The target is the FlgN protein of Pricia antarctica.

Target sequence: METLTQRPPVIREIDRNALVIRLERNQKDLLQLKSQLNSYRCEPKTHMLFEYIENLKNGMERLRISNLEIIGGLRQQRKAISDLIERAKLQLLKFNQLKEGVADYLARCMNH

Starting nanobody, numbered sequentially like the target: EVQLVESGGGLVQAGGSLRLSCVASGIFIRNVRMAWYRQPPGNERDWVATIYRDRTDYADSVKGRFTVSRDNAKNTLYLQMNSLEPEDTATYYCWDGLFAIWGQGTLVTVSS

The predicted pose of the binder on its target:
């Protein structure tokens, strides 16, 4: 956060293209992540696990939709491009957390 | 649904201490990046502290005075605030990095 406000915004096209490529990769990986969750046939045994898997599924769908919006904005150099770059970085963080969440759910489900 | 519920705010004299709690539901917080933010009256929301696994990080203005921690068995995030100053007056919010959900906030007022 702090380093972005201190940096000159001169060469944004290179950063933008790299972020778009990473976001597009994550869009493809979301399909694999959904398939991984469904292929284990691990039914939630508690209310908390039921809420957890439902929240993970909803999080994946929200990420899919918001990624498309951000990719479109980055490609079209929309107003407030630095805001879109920050949103893109947050999407990358959210995807990594989502992967960890799915792995955590599956570990909890299989061990009980 | 994911909920984060903050508590522990109140009125305290300068130099005093408070401990804030954030109870999470619909999510297991153990490996989730969790954060505290604060919004002083009439100002924007500012980052305070982050915890991820065994790593913590703090805004310069609170370093050495505030400590973020969590109790995974209680699914609860904490913020211990010591040596409080009037400029710490704010509504404090809990945030999770998995679903990007905000709590409703808890008000802390530090009187001189």
């Amino acid at each position: 956060m702090e380093t972005l406000t201190q940096r000159p915004p001169v060469i944004r096209e290179i950063d933008r293209n790299a972020l778009v490529i990473r976001l597009e990769r994550n869009q493809k990986d979301l399909l694999q992540l959904k398939s991984q969750l469904n292929s284990y046939r691990c039914e939630p045994k508690t209310h908390m696990l039921f809420e957890y898997i439902e929240n993970l599924k909803n999080g994946m769908e929200r990420l899919r939709i918001s990624n498309l919006e951000i990719i479109g904005g980055l490609r079209q150099q929309r107003k407030a491009i630095s805001d879109l770059i920050e949103r893109a970085k947050l999407q990358l963080l959210k995807f990594n957390q989502l992967k960890e969440g799915v792995a955590d759910y599956l570990a909890r489900c299989m061990n009980h | 649904e994911v909920q984060l519920v903050e508590s522990g705010g109140g009125l305290v004299q300068a130099g005093g201490s408070l401990r804030l709690s954030c109870v999470a539901s619909g999510i297991f917080i153990r490996n989730v990046r969790m954060a505290w933010y604060r919004q002083p009256p009439g100002n924007e929301r500012d980052w305070v502290a982050t915890i991820y696994r065994d790593r913590t990080d703090y805004a310069d203005s609170v370093k050495g005075r505030f400590t973020v921690s969590r109790d995974n068995a209680k699914n609860t995030l904490y913020l211990q605030m010591n040596s409080l100053e009037p400029e710490d007056t704010a509504t404090y919010y809990c945030w999770d990095g998995l679903f990007a959900i905000w709590g409703q906030g808890t008000l802390v007022t530090v009187s001189s």

All structures here are computed, and each verdict on binding comes from calculation rather than measurement.

Step 1. What does Phe28Leu + Arg53Lys + Phe99His, one substitution in each CDR, do to the starting design?

Result: A large predicted loss, with no reliable binding pose. In the start, binder Phe28 rests against target Met48, Leu49, Tyr52 and Arg108, Arg53 forms a salt bridge with target Glu100, and Phe99 meets target Asn55 and Leu56. Replacing both phenyl rings may weaken the packing, but the three effects cannot be separated. The start remains the reference, the best design so far.

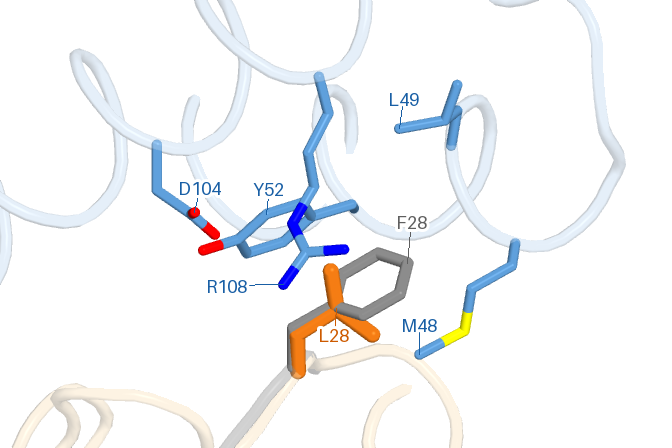
Phe28Leu overlaid on the earlier pose near target Met48, Leu49, Tyr52 and Arg108, with the old side chain gray, the new one orange and target residues blue. These views use one predicted model apiece and draw its polar contacts as dashes; the discussion ignores those that don't recur across predictions.

Step 2. What follows from Phe28Gly in CDR1?

Result: The predicted effect is strongly negative. Glycine leaves no side chain to cover the largely hydrophobic patch around target Met48 and Tyr52, and it loosens the loop. No convincing complex emerges, suggesting that the ring is an anchor.

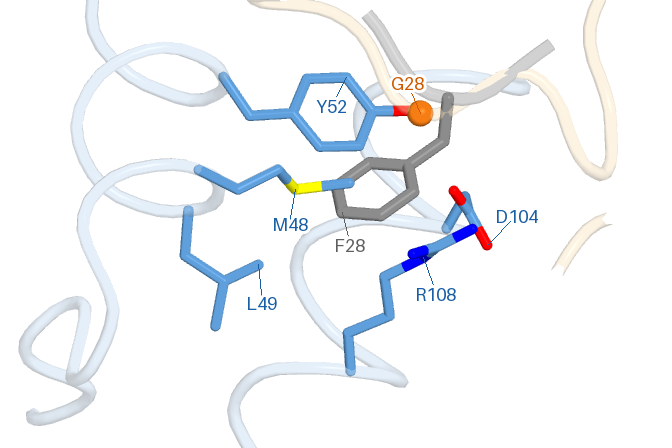
Phe28Gly beside target Met48, Leu49, Tyr52 and Arg108.

Step 3. How does Phe28Ser + Phe99Tyr, in CDR1 and CDR3, compare?

Result: It brings a large predicted loss, and the binder's placement becomes uncertain. Small, polar serine is probably a poor stand-in for the ring against target Met48 and Tyr52. The cost, if any, of a hydroxyl at binder position 99 is unknown.

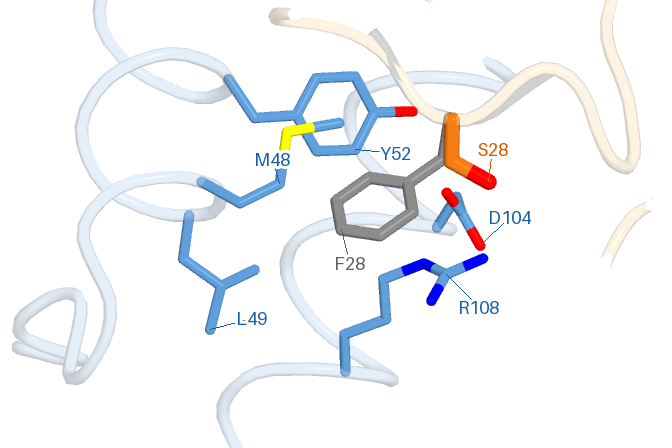
Phe28Ser overlaid on the earlier pose near target Met48, Leu49 and Tyr52.

Step 4. What happens with Ile27Val + Gly97Arg, in CDR1 and CDR3?

Result: The predicted loss is large, with no dependable pose. Binder Ile27 only grazes target Met48 and Tyr52, as Gly97 does target Lys94 and Gln97. A long, positive arginine near that lysine may be unfavorable, though the valine could also contribute.

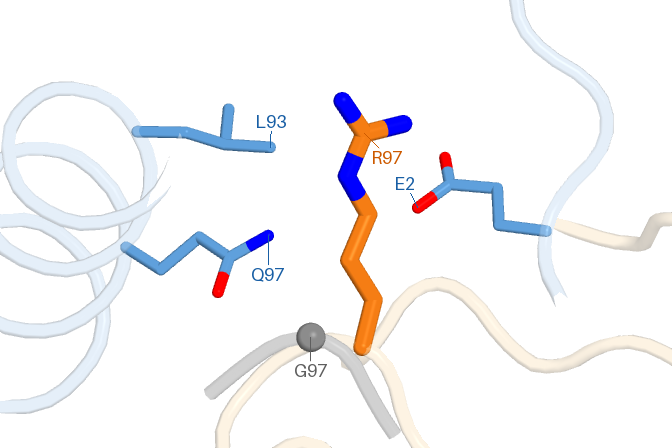
Gly97Arg with target Glu2, Leu93 and Gln97.

Step 5. What does Gly97Ile do in CDR3?

Result: A predicted gain. Where glycine made little contact, isoleucine lies against target Leu90, Leu93 and Gln97, plausibly burying hydrophobic helix surface. Binder framework Trp47 also picks up target Gln6. This design becomes the reference.

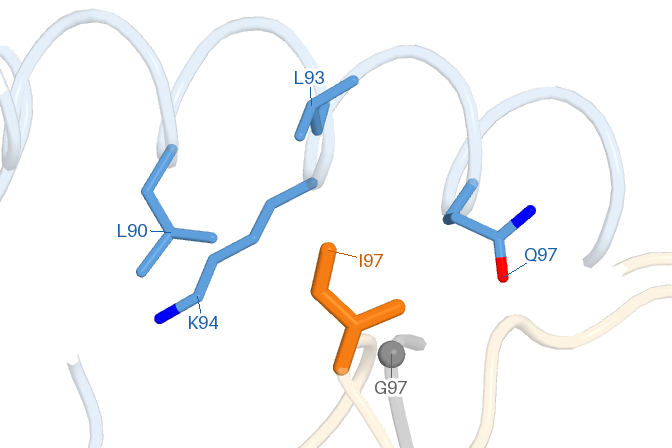
Gly97Ile among target Leu90, Leu93, Lys94 and Gln97.

Step 6. How does the reference respond to Phe28Leu + Arg33Ser + Phe99Tyr, in CDR1 and CDR3?

Result: The predicted effect is strongly negative, and no pose can be trusted. Binder Phe28 had met target Met48, Tyr52 and Arg108, the Arg33 backbone had hydrogen-bonded to target Gln97, and Phe99 had touched target Asn55. Leucine may lack the broad, flat face wanted at position 28, but it is not tested alone.

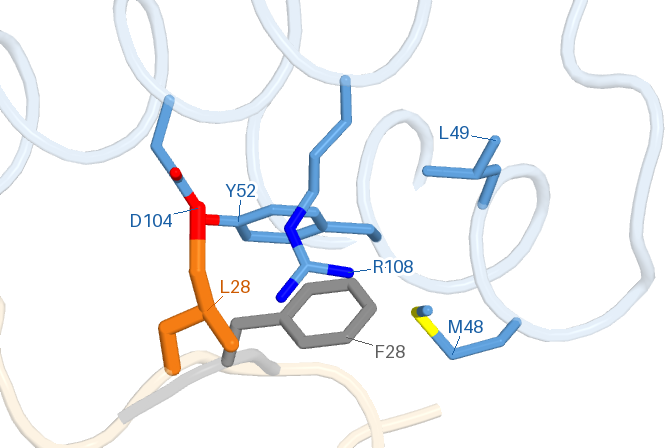
Phe28Leu near target Met48, Tyr52 and Arg108.

Step 7. What comes of Val32Leu + Arg33Glu + Ile97Glu, in the same two loops?

Result: A large predicted loss, leaving the binding mode unresolved. All three binder positions had been next to target Gln97, with Val32 only brushing it. Two new negative charges around the same spot might repel each other, but no single substitution can be blamed.

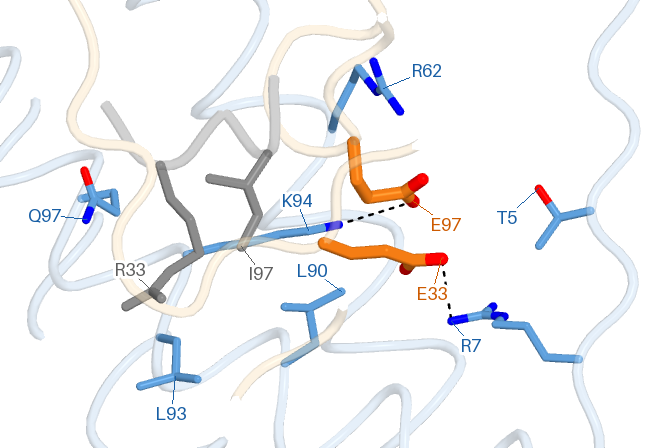
Ile97Glu and Arg33Glu with target residues including Arg7, Leu90, Leu93, Lys94 and Gln97.

Step 8. Where does Phe28Gln + Leu98Phe, in CDR1 and CDR3, lead?

Result: To a large predicted loss and no credible complex. Polar glutamine replaces the ring at target Met48 and Tyr52, which may be explanation enough. Binder Leu98 had fitted against target Gln97 and Leu98, where a bulkier phenylalanine might also crowd.

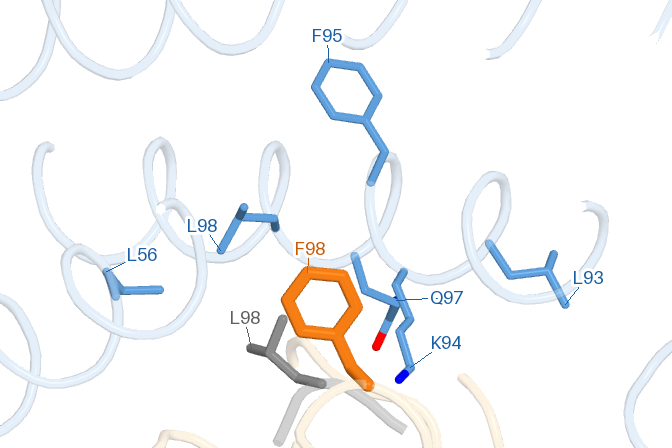
Leu98Phe overlaid on the earlier pose near target Leu56, Lys94, Gln97 and Leu98.

Step 9. What is the effect of Arg33Leu in CDR1?

Result: Predicted binding is essentially unchanged. Leucine preserves the backbone hydrogen bond to target Gln97 and adds contact with target Pro8. Binder Ile97 reaches target Lys94, while binder Tyr52 loses its hydrogen bond to target Glu100. The positive charge at position 33 appears dispensable, but the reference keeps arginine.

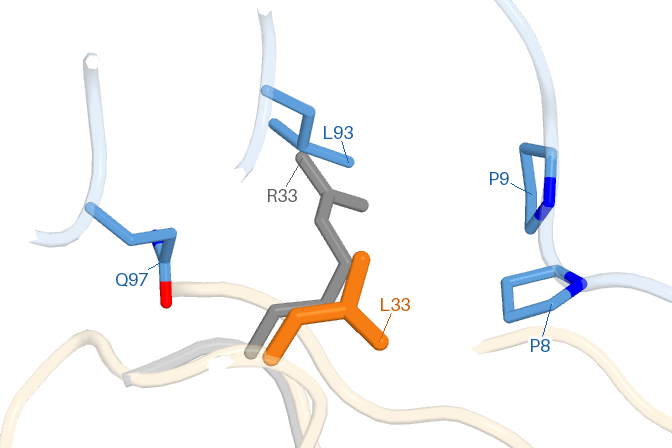
Arg33Leu with target Pro8, Pro9, Leu93 and Gln97.

Step 10. How does Asp57Thr + Ile97Glu, in CDR2 and CDR3, fare?

Result: The predicted effect is positive. Binder Glu97 keeps contact with target Leu90, gives up Leu93 and hydrogen-bonds to Gln97. Its carbon stem and polar tip seem suited to this mixed surface, so glutamate here cannot alone explain step 7. Position 57 has no steady target contact before or after, though removing its charge may matter.

Elsewhere, binder Ile27 settles against target Tyr52, and binder Leu98 against target Lys94. Binder Asn31 trades a backbone hydrogen bond to target Gln97 for contact with Glu100, and the Trp47 contact with target Gln6 disappears. Both substitutions enter the reference, with the credit undivided.

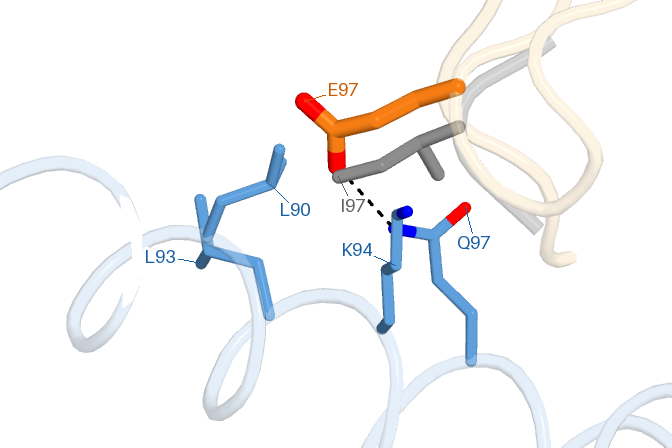
Ile97Glu among target Leu90, Leu93, Lys94 and Gln97.

Step 11. What does Asn31Pro + Val32Leu + Arg53Lys, in CDR1 and CDR2, change?

Result: It yields a predicted gain. Binder Pro31 touches target Gly101 as well as Glu100. Glycine leaves room on the helix for a compact ring, and proline may also steady the loop. Binder Leu32 still only skims target Gln97, and Lys53 retains the salt bridge to target Glu100. Proline is a plausible cause, but is not isolated. All three are carried forward.

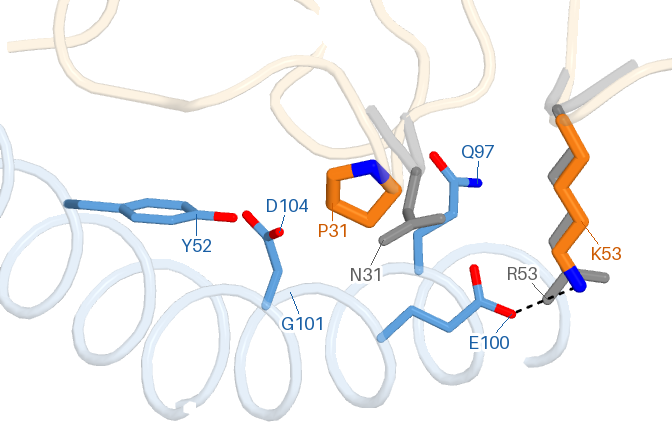
Asn31Pro and Arg53Lys near target Gln97, Glu100, Gly101 and Asp104.

Step 12. What about Phe28Tyr + Leu32Ser + Tyr52Phe, also in CDR1 and CDR2?

Result: The predicted effect is about neutral, and the reference stands. Binder Tyr28 keeps the contacts with target Met48, Tyr52 and Arg108, supporting the idea that an aromatic ring is what matters. Binder Ser32 stays marginal, and Phe52 leans on target Gln97 as tyrosine did. Among other shifts, binder Glu97 exchanges target Leu90 for Lys94, and binder Leu98 loses that lysine.

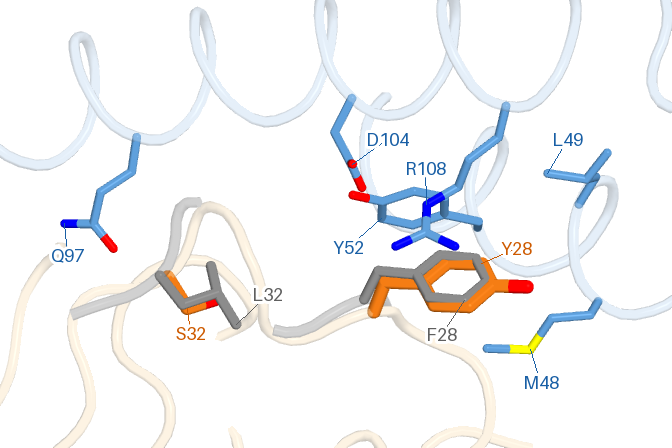
Phe28Tyr and Leu32Ser with target Met48, Tyr52, Gln97 and Arg108.

Step 13. How does Gly26Tyr, at the beginning of CDR1, turn out?

Result: A predicted loss. Tyrosine keeps the backbone hydrogen bond to target Asn55 and adds contacts with target His47, Met48 and Glu51. Other gains include a salt bridge from binder Arg30 to target Glu100, while Pro31 slips off target Gly101. The contacts do not readily explain the outcome. Perhaps the loop needs a backbone shape that glycine adopts more easily.

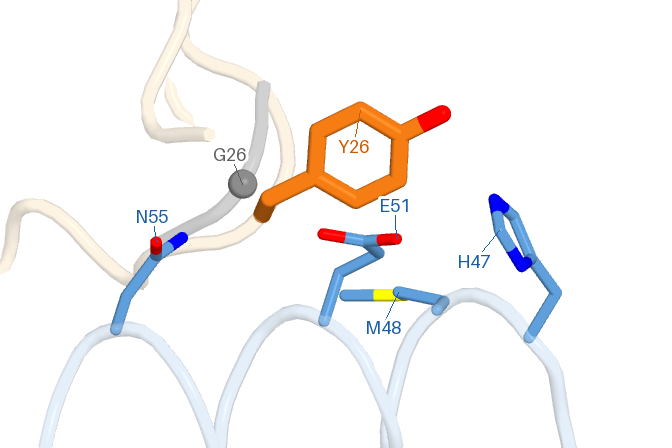
Gly26Tyr beside target His47, Met48, Glu51 and Asn55.

Step 14. What happens when CDR1 receives Leu32Pro?

Result: The predicted effect is strongly negative, with no well-defined pose. Binder Leu32 hardly meets target Gln97, and valine and serine are both accommodated here, so lost contact is an unlikely cause. A second proline directly after Pro31 probably distorts the backbone.

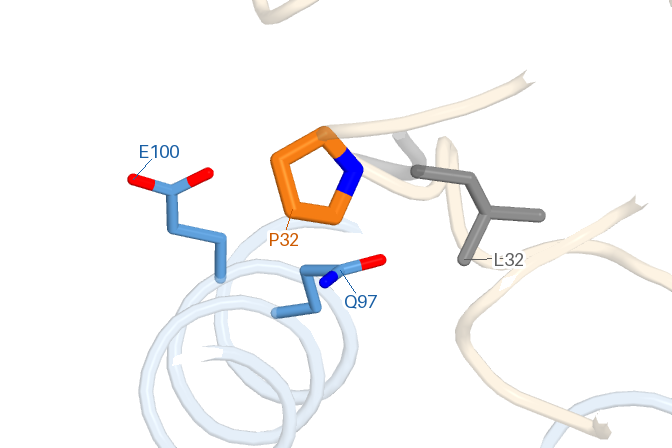
Leu32Pro overlaid on the earlier pose near target Gln97 and Glu100.

Step 15. What is the outcome of Gly26Val + Pro31Ser, both in CDR1?

Result: The pair gives a predicted loss. Binder Val26 retains the backbone bond to target Asn55 and touches Glu51, but binder framework Val2 loses Asn55. Binder Ser31 keeps target Glu100 without reaching Gly101. New CDR3 contacts with target Tyr52, Arg62 and Lys94 do not make up the difference. Either substitution could be responsible, since each changes the loop's backbone preferences.

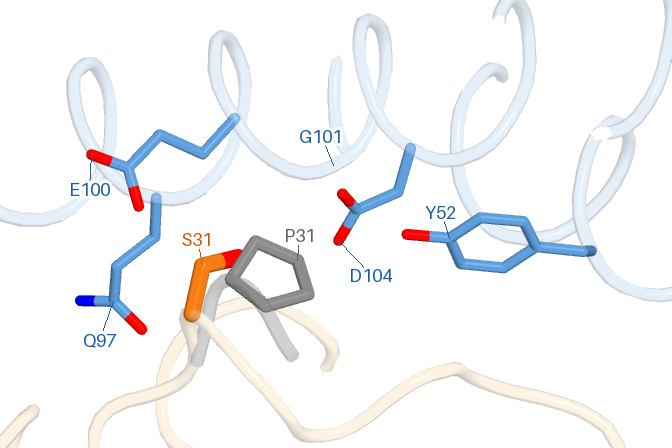
Pro31Ser near target Glu100, Gly101 and Asp104.

Step 16. How does Gly26Phe + Pro31Arg + Lys53Asn, in CDR1 and CDR2, perform?

Result: A large predicted loss, without a reliable pose. Neutral asparagine cannot keep the salt bridge to target Glu100, a long arginine replaces the compact ring at target Gly101, and the glycine bonded to target Asn55 gains a bulky side chain. Any of these could contribute.

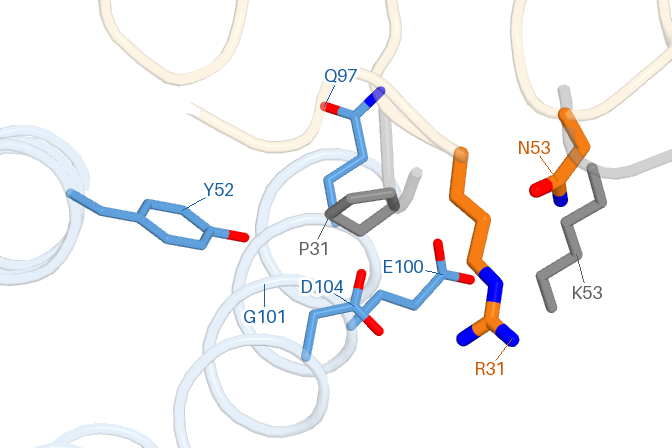
Pro31Arg and Lys53Asn near target Glu100, Gly101 and Asp104.

Step 17. What does Arg33Pro do in CDR1?

Result: The predicted effect is strongly negative, and the binder finds no convincing position. Arginine and leucine both support a backbone hydrogen bond to target Gln97. Proline has no amide hydrogen and restricts the chain, so it probably disrupts that bond or the local fold.

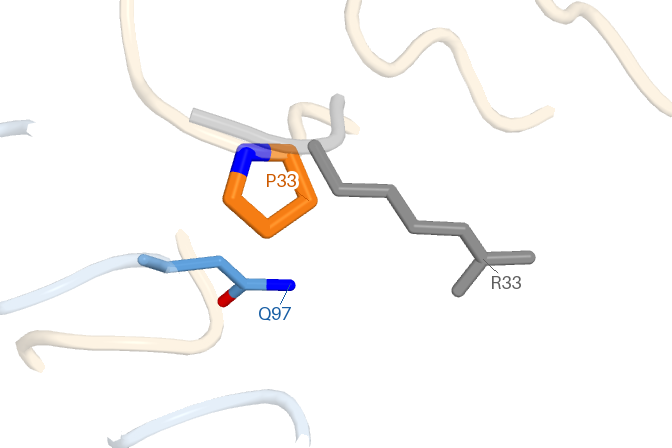
Arg33Pro beside target Gln97.

Step 18. What follows from Phe28Val + Leu98Ile, in CDR1 and CDR3?

Result: The predicted loss is large, and the pose is in doubt. Valine is probably too short to span target Met48, Tyr52 and Arg108. Isoleucine also reshapes the binder side chain that had met target Lys94, Gln97 and Leu98, with an effect that cannot be separated.

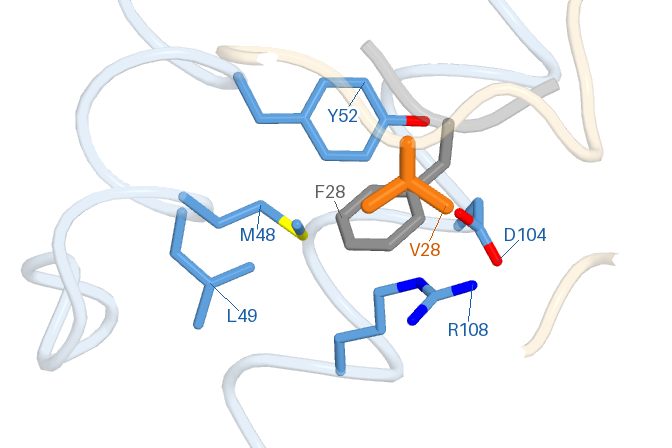
Phe28Val near target Met48, Tyr52 and Arg108.

The best design overall is the reference from step 11, carrying Asn31Pro + Val32Leu + Arg53Lys + Asp57Thr + Gly97Glu. It shows a large predicted gain over the start, and its interface is modelled with confidence.

Final sequence: EVQLVESGGGLVQAGGSLRLSCVASGIFIRPLRMAWYRQPPGNERDWVATIYKDRTTYADSVKGRFTVSRDNAKNTLYLQMNSLEPEDTATYYCWDELFAIWGQGTLVTVSS

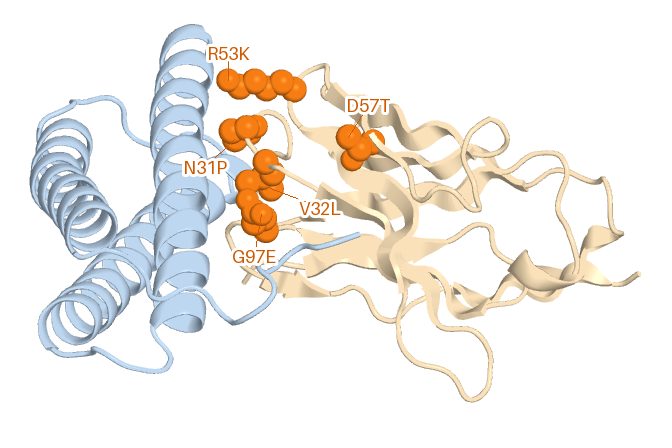
The whole final complex, with the target pale blue, the binder pale orange and side chains that differ from the start as orange spheres.

For this target, the predictions favor an aromatic ring at binder position 28, phenylalanine or tyrosine, against target Met48, Tyr52 and Arg108. At binder position 97 they favor a side chain reaching target Leu90 and Gln97: isoleucine, or glutamate in the company of Thr57. The best design also sets a compact Pro31 against target Gly101 and a positive residue at position 53 against target Glu100, while binder Arg30 pairs with target Asp104 despite lying near the like-charged Arg108. Binder Leu98 and Phe99 supply further packing, though neither was varied alone.

The predictions also favor keeping binder Gly26 and the backbone hydrogen bonds from positions 26 and 33 to target Asn55 and Gln97. They argue against non-aromatic residues at binder position 28, bulk at 26 and proline at 32 or 33, and against assuming that more contacts mean stronger predicted binding.